The target is a PPOX class probable F420-dependent enzyme from Rhodobacterales. Its binding site consists of a helical stretch, the loop leading into it and neighbouring strands.

Target sequence: MINKFTRDLIEHWHLGFVASADAEGNPNVSPKGSFVVHDDTTISFAEMRSPDTLANIAVRPQVEVNFVDILTRRGVLIKGEAHFVAREDARYPTLRPLYTNRWPELEPMFTGFVVIKVTDCKPLATPSYDMGVTSEDLCTKWAQRVRDITIVHKQEELQAC

Starting binder, an 80-residue minibinder: HLDYNSPEGKAMQAKIKAIQAEFARVMDENAPLLTNEELIAFFNGFAAILEEYENGGDLEEVYAQLEELLAEMKAVIAQK

The predicted pose of the binder on its target:
């Protein structure tokens, strides 16, 4: 189900947007930066500070995760069922080394892991591909745009909403 | 097929708990020697056995599978 392209996408960008919903269907989206691809049907991420995501998956395990290559504007929508592996879970110590070997500096922040059993995997792509734009063209364009964004805001200017 | 609530079933559950802890200890102590592929395979195998246990699986079979998986991990470590 997860093919080589999708694995490379996840492992190169390491940023996924996890969508979940509460019992009433109210959506929540939480960005995550520490994903592991286990196999074609299993991914996981380290839980650090997403209590709403945990509360949602406890009552409704269906999640979706969006990964996007910001340069080529290709991505994937992963659908699956999530379950939380708390520190007290017998599986926690067998899962932890996958994360501490890769991100040892993050270990003090881990509160557990979310394991996702993948049920569907759908490609995403910018509509620009329908007009004959190539991935090389998009990569060149967006790489230059990223470099063009050089303004770093002062500390006091970093206020969202 | 041991009854989970019998004295023999409870004794086997205690053995399962102990071997779970041993598996976790061996993996944690030797994780730097294992490749990511090996770590994933041992986690997946361990998680699958624990799922069978949580679903009321045959206690003797669960224990035997954990013994086999632990022995496999120790053999892999020994070849490092």

The binder's first helix lies against target Pro93, Thr94 and Pro97. Its second runs from target Leu98 and His38 toward the target's loop residues Ala90 and Arg91. All structures and changes in binding described here are predictions, not measurements. Each design makes one substitution in the parent sequence, meaning the best binder so far, and is compared with it.

## Design 1: position 43

What happens on changing binder Phe43 to Leu?

Result: The design underperforms by a wide margin in silico. Phe43, on the second helix, nestles among target His38, Thr94 and Leu95, whereas the leucine variant cannot be placed reliably on the target. A smaller side chain probably leaves this space underfilled.

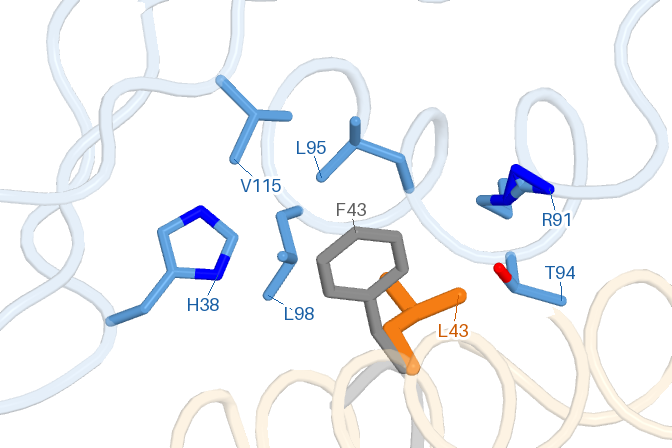
Phe43 to Leu laid onto the parent's pose, with the old side chain gray, the new one orange and target residues, including His38, Thr94 and Leu95, blue. Throughout, dashed lines are the polar contacts of just the one model drawn; the description keeps to bonds found in a majority of the models.

## Design 2: position 27

How does Met27 to Val fare in the binder's first helix?

Result: It performs about as well as the parent sequence in silico and is not kept. Both side chains touch target Thr94, which suggests that a shorter hydrophobic residue can do the same job.

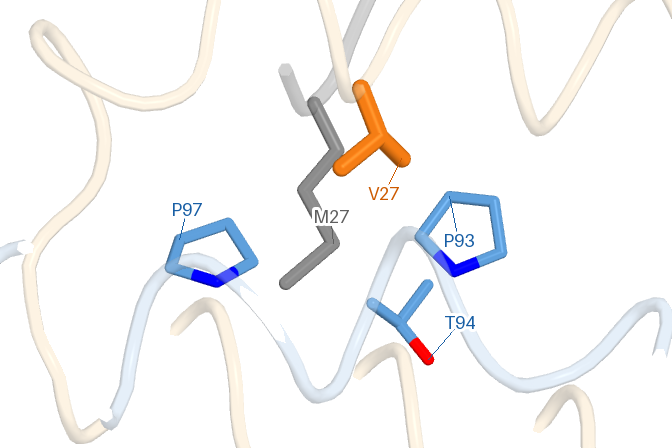
Met27 to Val beside target Pro93, Thr94 and Pro97.

## Design 3: position 39

What does Leu39 to Tyr do in the binder's second helix?

Result: In silico, it greatly underperforms. Leucine makes nonpolar contact with target Pro97 and Leu98, but with tyrosine no dependable binding arrangement emerges. The larger, hydroxyl-bearing ring may not fit this patch.

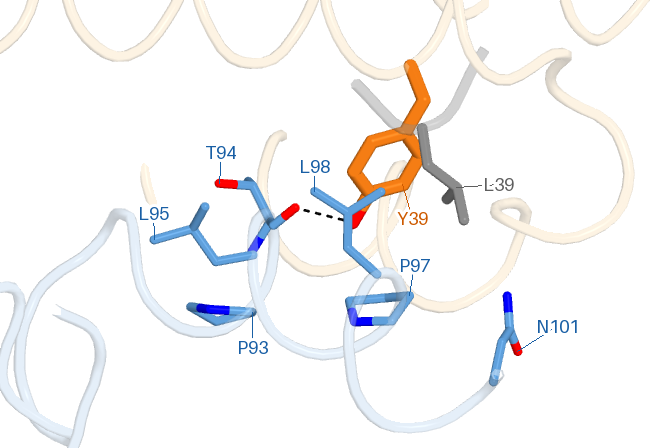
Leu39 to Tyr near target Pro97, Leu98 and Asn101.

## Design 4: position 40

What follows from changing binder Ile40 to Pro?

Result: This design underperforms heavily in silico. Isoleucine rests against target His38 and Leu98, while the proline variant's placement is uncertain. Proline lacks a backbone hydrogen bond donor and may distort the second helix.

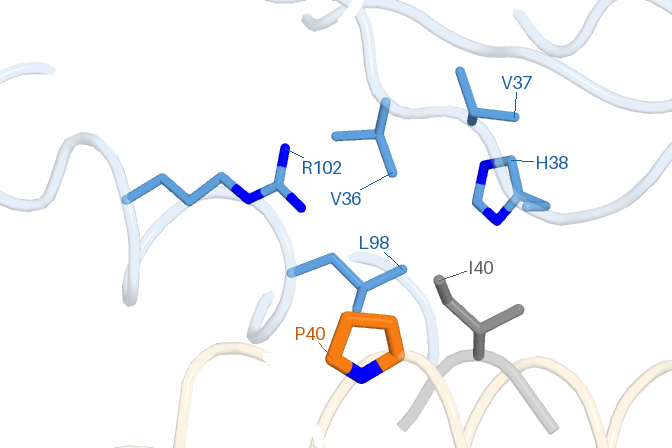
Ile40 to Pro with target Val36, His38 and Leu98.

## Design 5: position 36

What is the effect of Asn36 to Gln, early in the binder's second helix?

Result: It outperforms the parent sequence by a large margin in silico and is carried forward. Asparagine only grazes target Leu98 and Arg102. Glutamine hydrogen bonds to the backbone of target Leu98 and lies against target Arg102, so its extra methylene plausibly supplies the reach. Farther along the helix, binder Asn44 gains a hydrogen bond to the backbone of target His38.

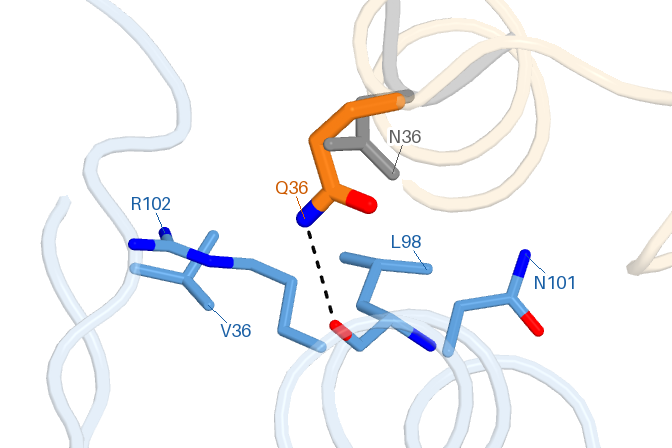
Asn36 to Gln beside target Leu98, Asn101 and Arg102.

## Design 6: position 40

With Gln36 in the binder, how does Ile40 to Met compare?

Result: Methionine strongly underperforms in silico. In this parent, Ile40 touches target Val36 as well as His38 and Leu98. Methionine loses target Val36, and binder Gln36, Leu39 and Phe43 also give up contacts. A flexible, unbranched chain may support this cluster less well.

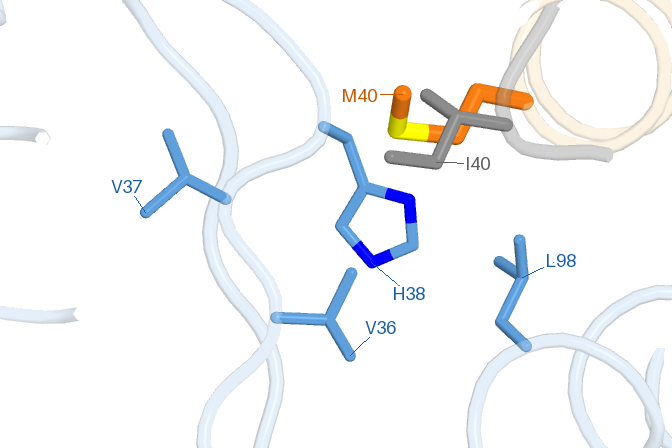
Ile40 to Met facing target Val36, His38 and Leu98.

## Design 7: position 39

What comes of changing binder Leu39 to Val?

Result: The design underperforms in silico. Valine touches target Pro97 and Leu98 but misses target Asn101, which leucine reaches. Binder Gln36 also loses its hydrogen bond to the target backbone, suggesting that leucine's length helps seat this end of the helix.

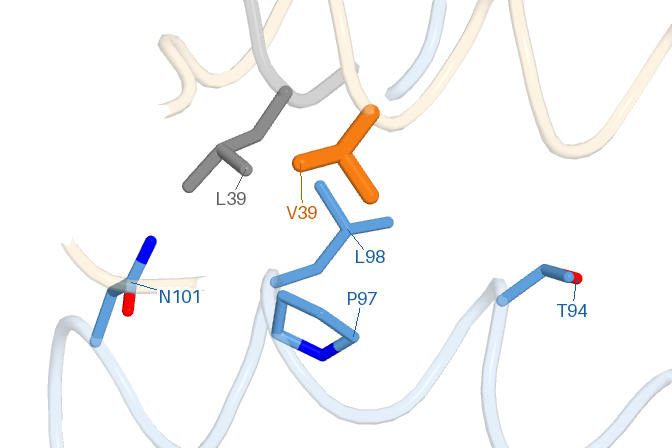
Leu39 to Val with target Pro97, Leu98 and Asn101.

## Design 8: position 46

How does the binder respond to Phe46 to Leu in its second helix?

Result: It underperforms sharply in silico. Either residue touches target Thr94, and the only contact lost is between binder Leu50 and target Ala90. The contacts do not explain so large a drop.

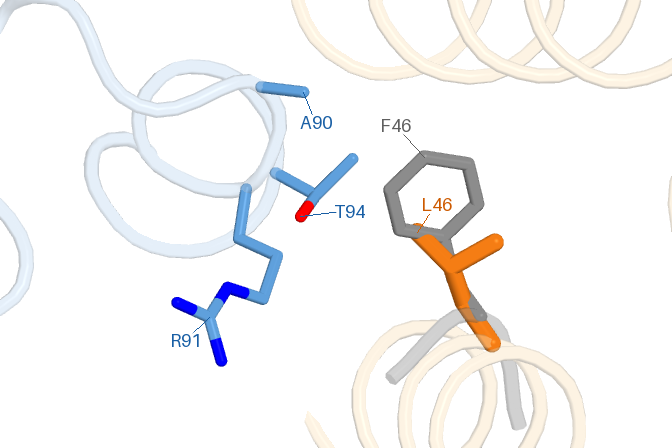
Phe46 to Leu near target Ala90, Arg91 and Thr94.

## Design 9: position 28

What does Asp28 to Glu do in the binder's first helix?

Result: Glutamate outperforms aspartate in silico and joins Gln36 in the parent sequence. Aspartate forms a salt bridge with target Arg96, whereas glutamate leans on target Pro93. The longer chain may offer the proline ring more nonpolar surface while keeping its charge, though why that trade is favorable is unclear.

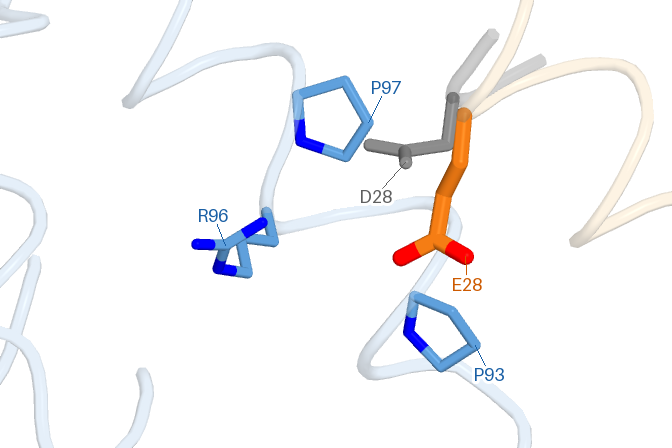
Asp28 to Glu beside target Pro93, Arg96 and Pro97.

## Design 10: position 50

How does Leu50 to Trp fare, farther along the binder's second helix?

Result: In silico, this design underperforms severely. Leucine sits against target Ala90 and Arg91, but tryptophan finds no lasting contact, and the salt bridge from binder Glu54 to target Arg91 disappears. The indole is probably too bulky to settle beside the loop.

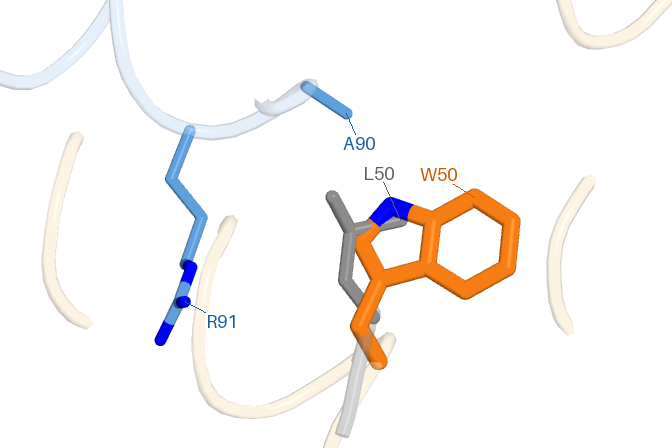
Leu50 to Trp with target Ala90 and Arg91.

## Design 11: position 40

What happens on changing binder Ile40 to Tyr?

Result: Tyrosine underperforms by a long way in silico. Like methionine, it keeps target His38 and Leu98 but loses target Val36. Binder Gln36 also loses its hydrogen bond, and binder Phe43 parts from target His38. Isoleucine's compact, branched shape appears to suit this spot between strand and helix.

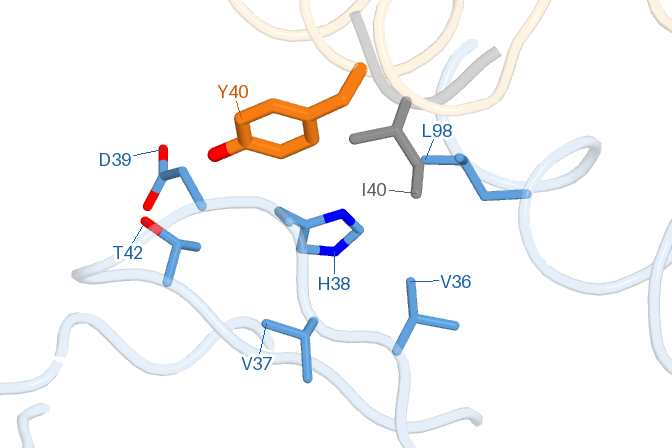
Ile40 to Tyr among target Val36, His38, Asp39 and Leu98.

## Design 12: position 31

What is the effect of Ala31 to Arg in the binder's first helix?

Result: The design is roughly level with the parent sequence in silico, so alanine stays. Arginine keeps alanine's contact with target Pro97 and adds a hydrogen bond to target Thr100, while binder Glu28 leaves target Pro93. An extra hydrogen bond need not improve predicted binding.

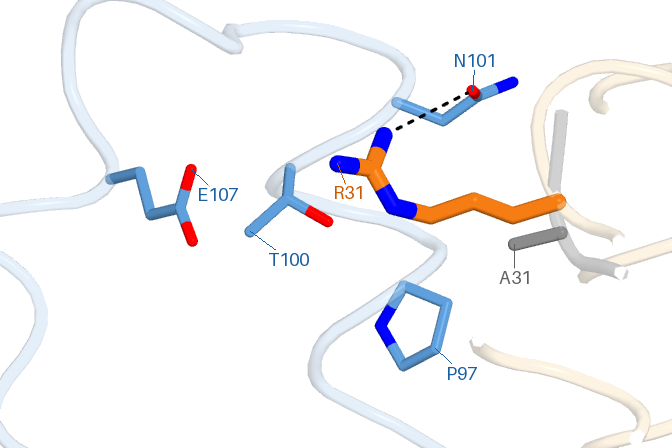
Ala31 to Arg near target Pro97, Thr100 and Asn101.

## Design 13: position 28

What follows from changing binder Glu28 to Trp?

Result: It greatly underperforms in silico. Glutamate touches target Pro93, but the tryptophan variant has no trustworthy placement on the target. Both acidic residues fare better here, so added bulk, lost charge or both may be responsible.

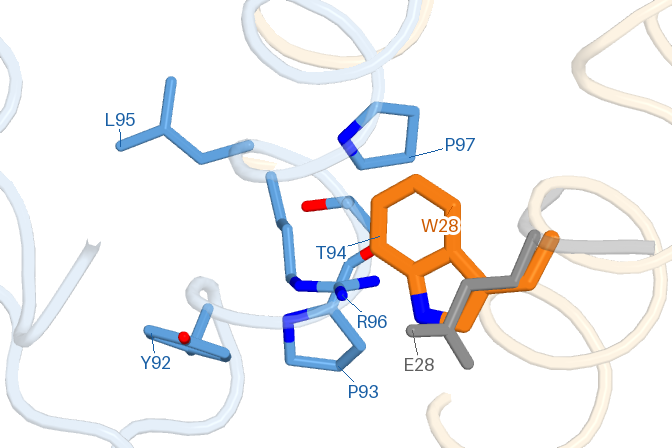
Glu28 to Trp laid onto the parent's pose, with target Pro93, Arg96 and Pro97.

## Design 14: position 46

How does binder Phe46 to Glu compare?

Result: Glutamate underperforms in silico. It replaces the ring's packing against target Thr94 with a hydrogen bond, and binder Glu28, Leu39 and Leu50 lose contacts. As with leucine at position 46, binder Leu50 separates from target Ala90, hinting that the ring helps position the helix against the loop.

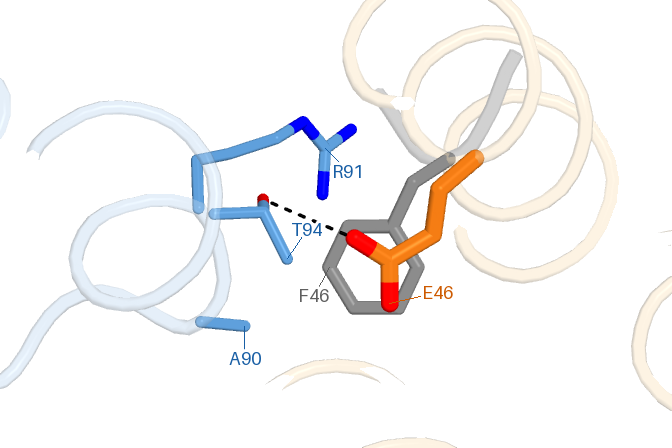
Phe46 to Glu beside target Ala90, Arg91 and Thr94.

## Design 15: position 50

What comes of changing binder Leu50 to Val?

Result: This design outperforms the parent sequence in silico and is kept. Valine gives up target Ala90 but stays against target Arg91, which binder Phe46 and Ala47 now touch too. A smaller residue may let the helix approach the loop, consistent with tryptophan's poor showing. The gain comes despite binder Glu54 nearing the similarly charged target Asp89.

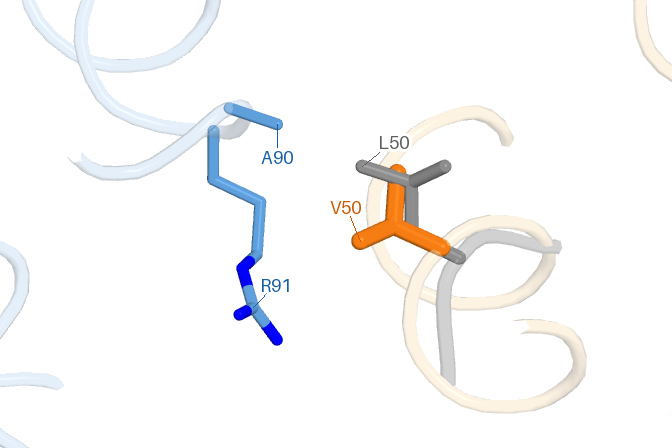
Leu50 to Val with target Ala90 and Arg91.

## Which design is best overall?

The binder combining Asn36 to Gln, Asp28 to Glu and Leu50 to Val far outperforms the start in silico, and its interface is predicted with confidence.

Final sequence: HLDYNSPEGKAMQAKIKAIQAEFARVMEENAPLLTQEELIAFFNGFAAIVEEYENGGDLEEVYAQLEELLAEMKAVIAQK

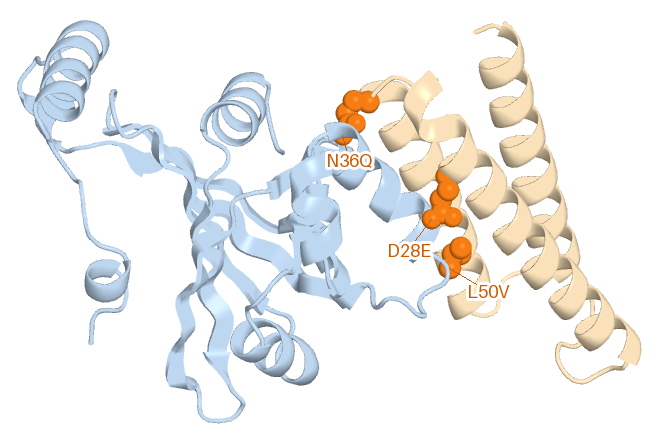
The whole final complex, with the target pale blue, the binder pale orange and the substituted binder side chains Glu28, Gln36 and Val50 as orange spheres.

## What does this target want from a binder?

The predictions favor a closely fitted hydrophobic face on the binder's second helix: leucine at 39 against target Pro97 and Leu98, branched isoleucine at 40 reaching target Val36, and phenylalanines at 43 and 46 around target Thr94. At one end, they favor glutamine at 36, long enough to hydrogen bond to the backbone of target Leu98. At the other, they favor a small hydrophobic valine at 50 beside target Arg91.

On the first helix, glutamate is preferred at 28, near target Pro93, while 27 tolerates valine and 31 tolerates arginine. The predictions argue against large aromatic residues at binder positions 28, 39, 40 and 50, against proline or methionine at 40, and against shortening Leu39 or removing the ring of Phe43 or Phe46.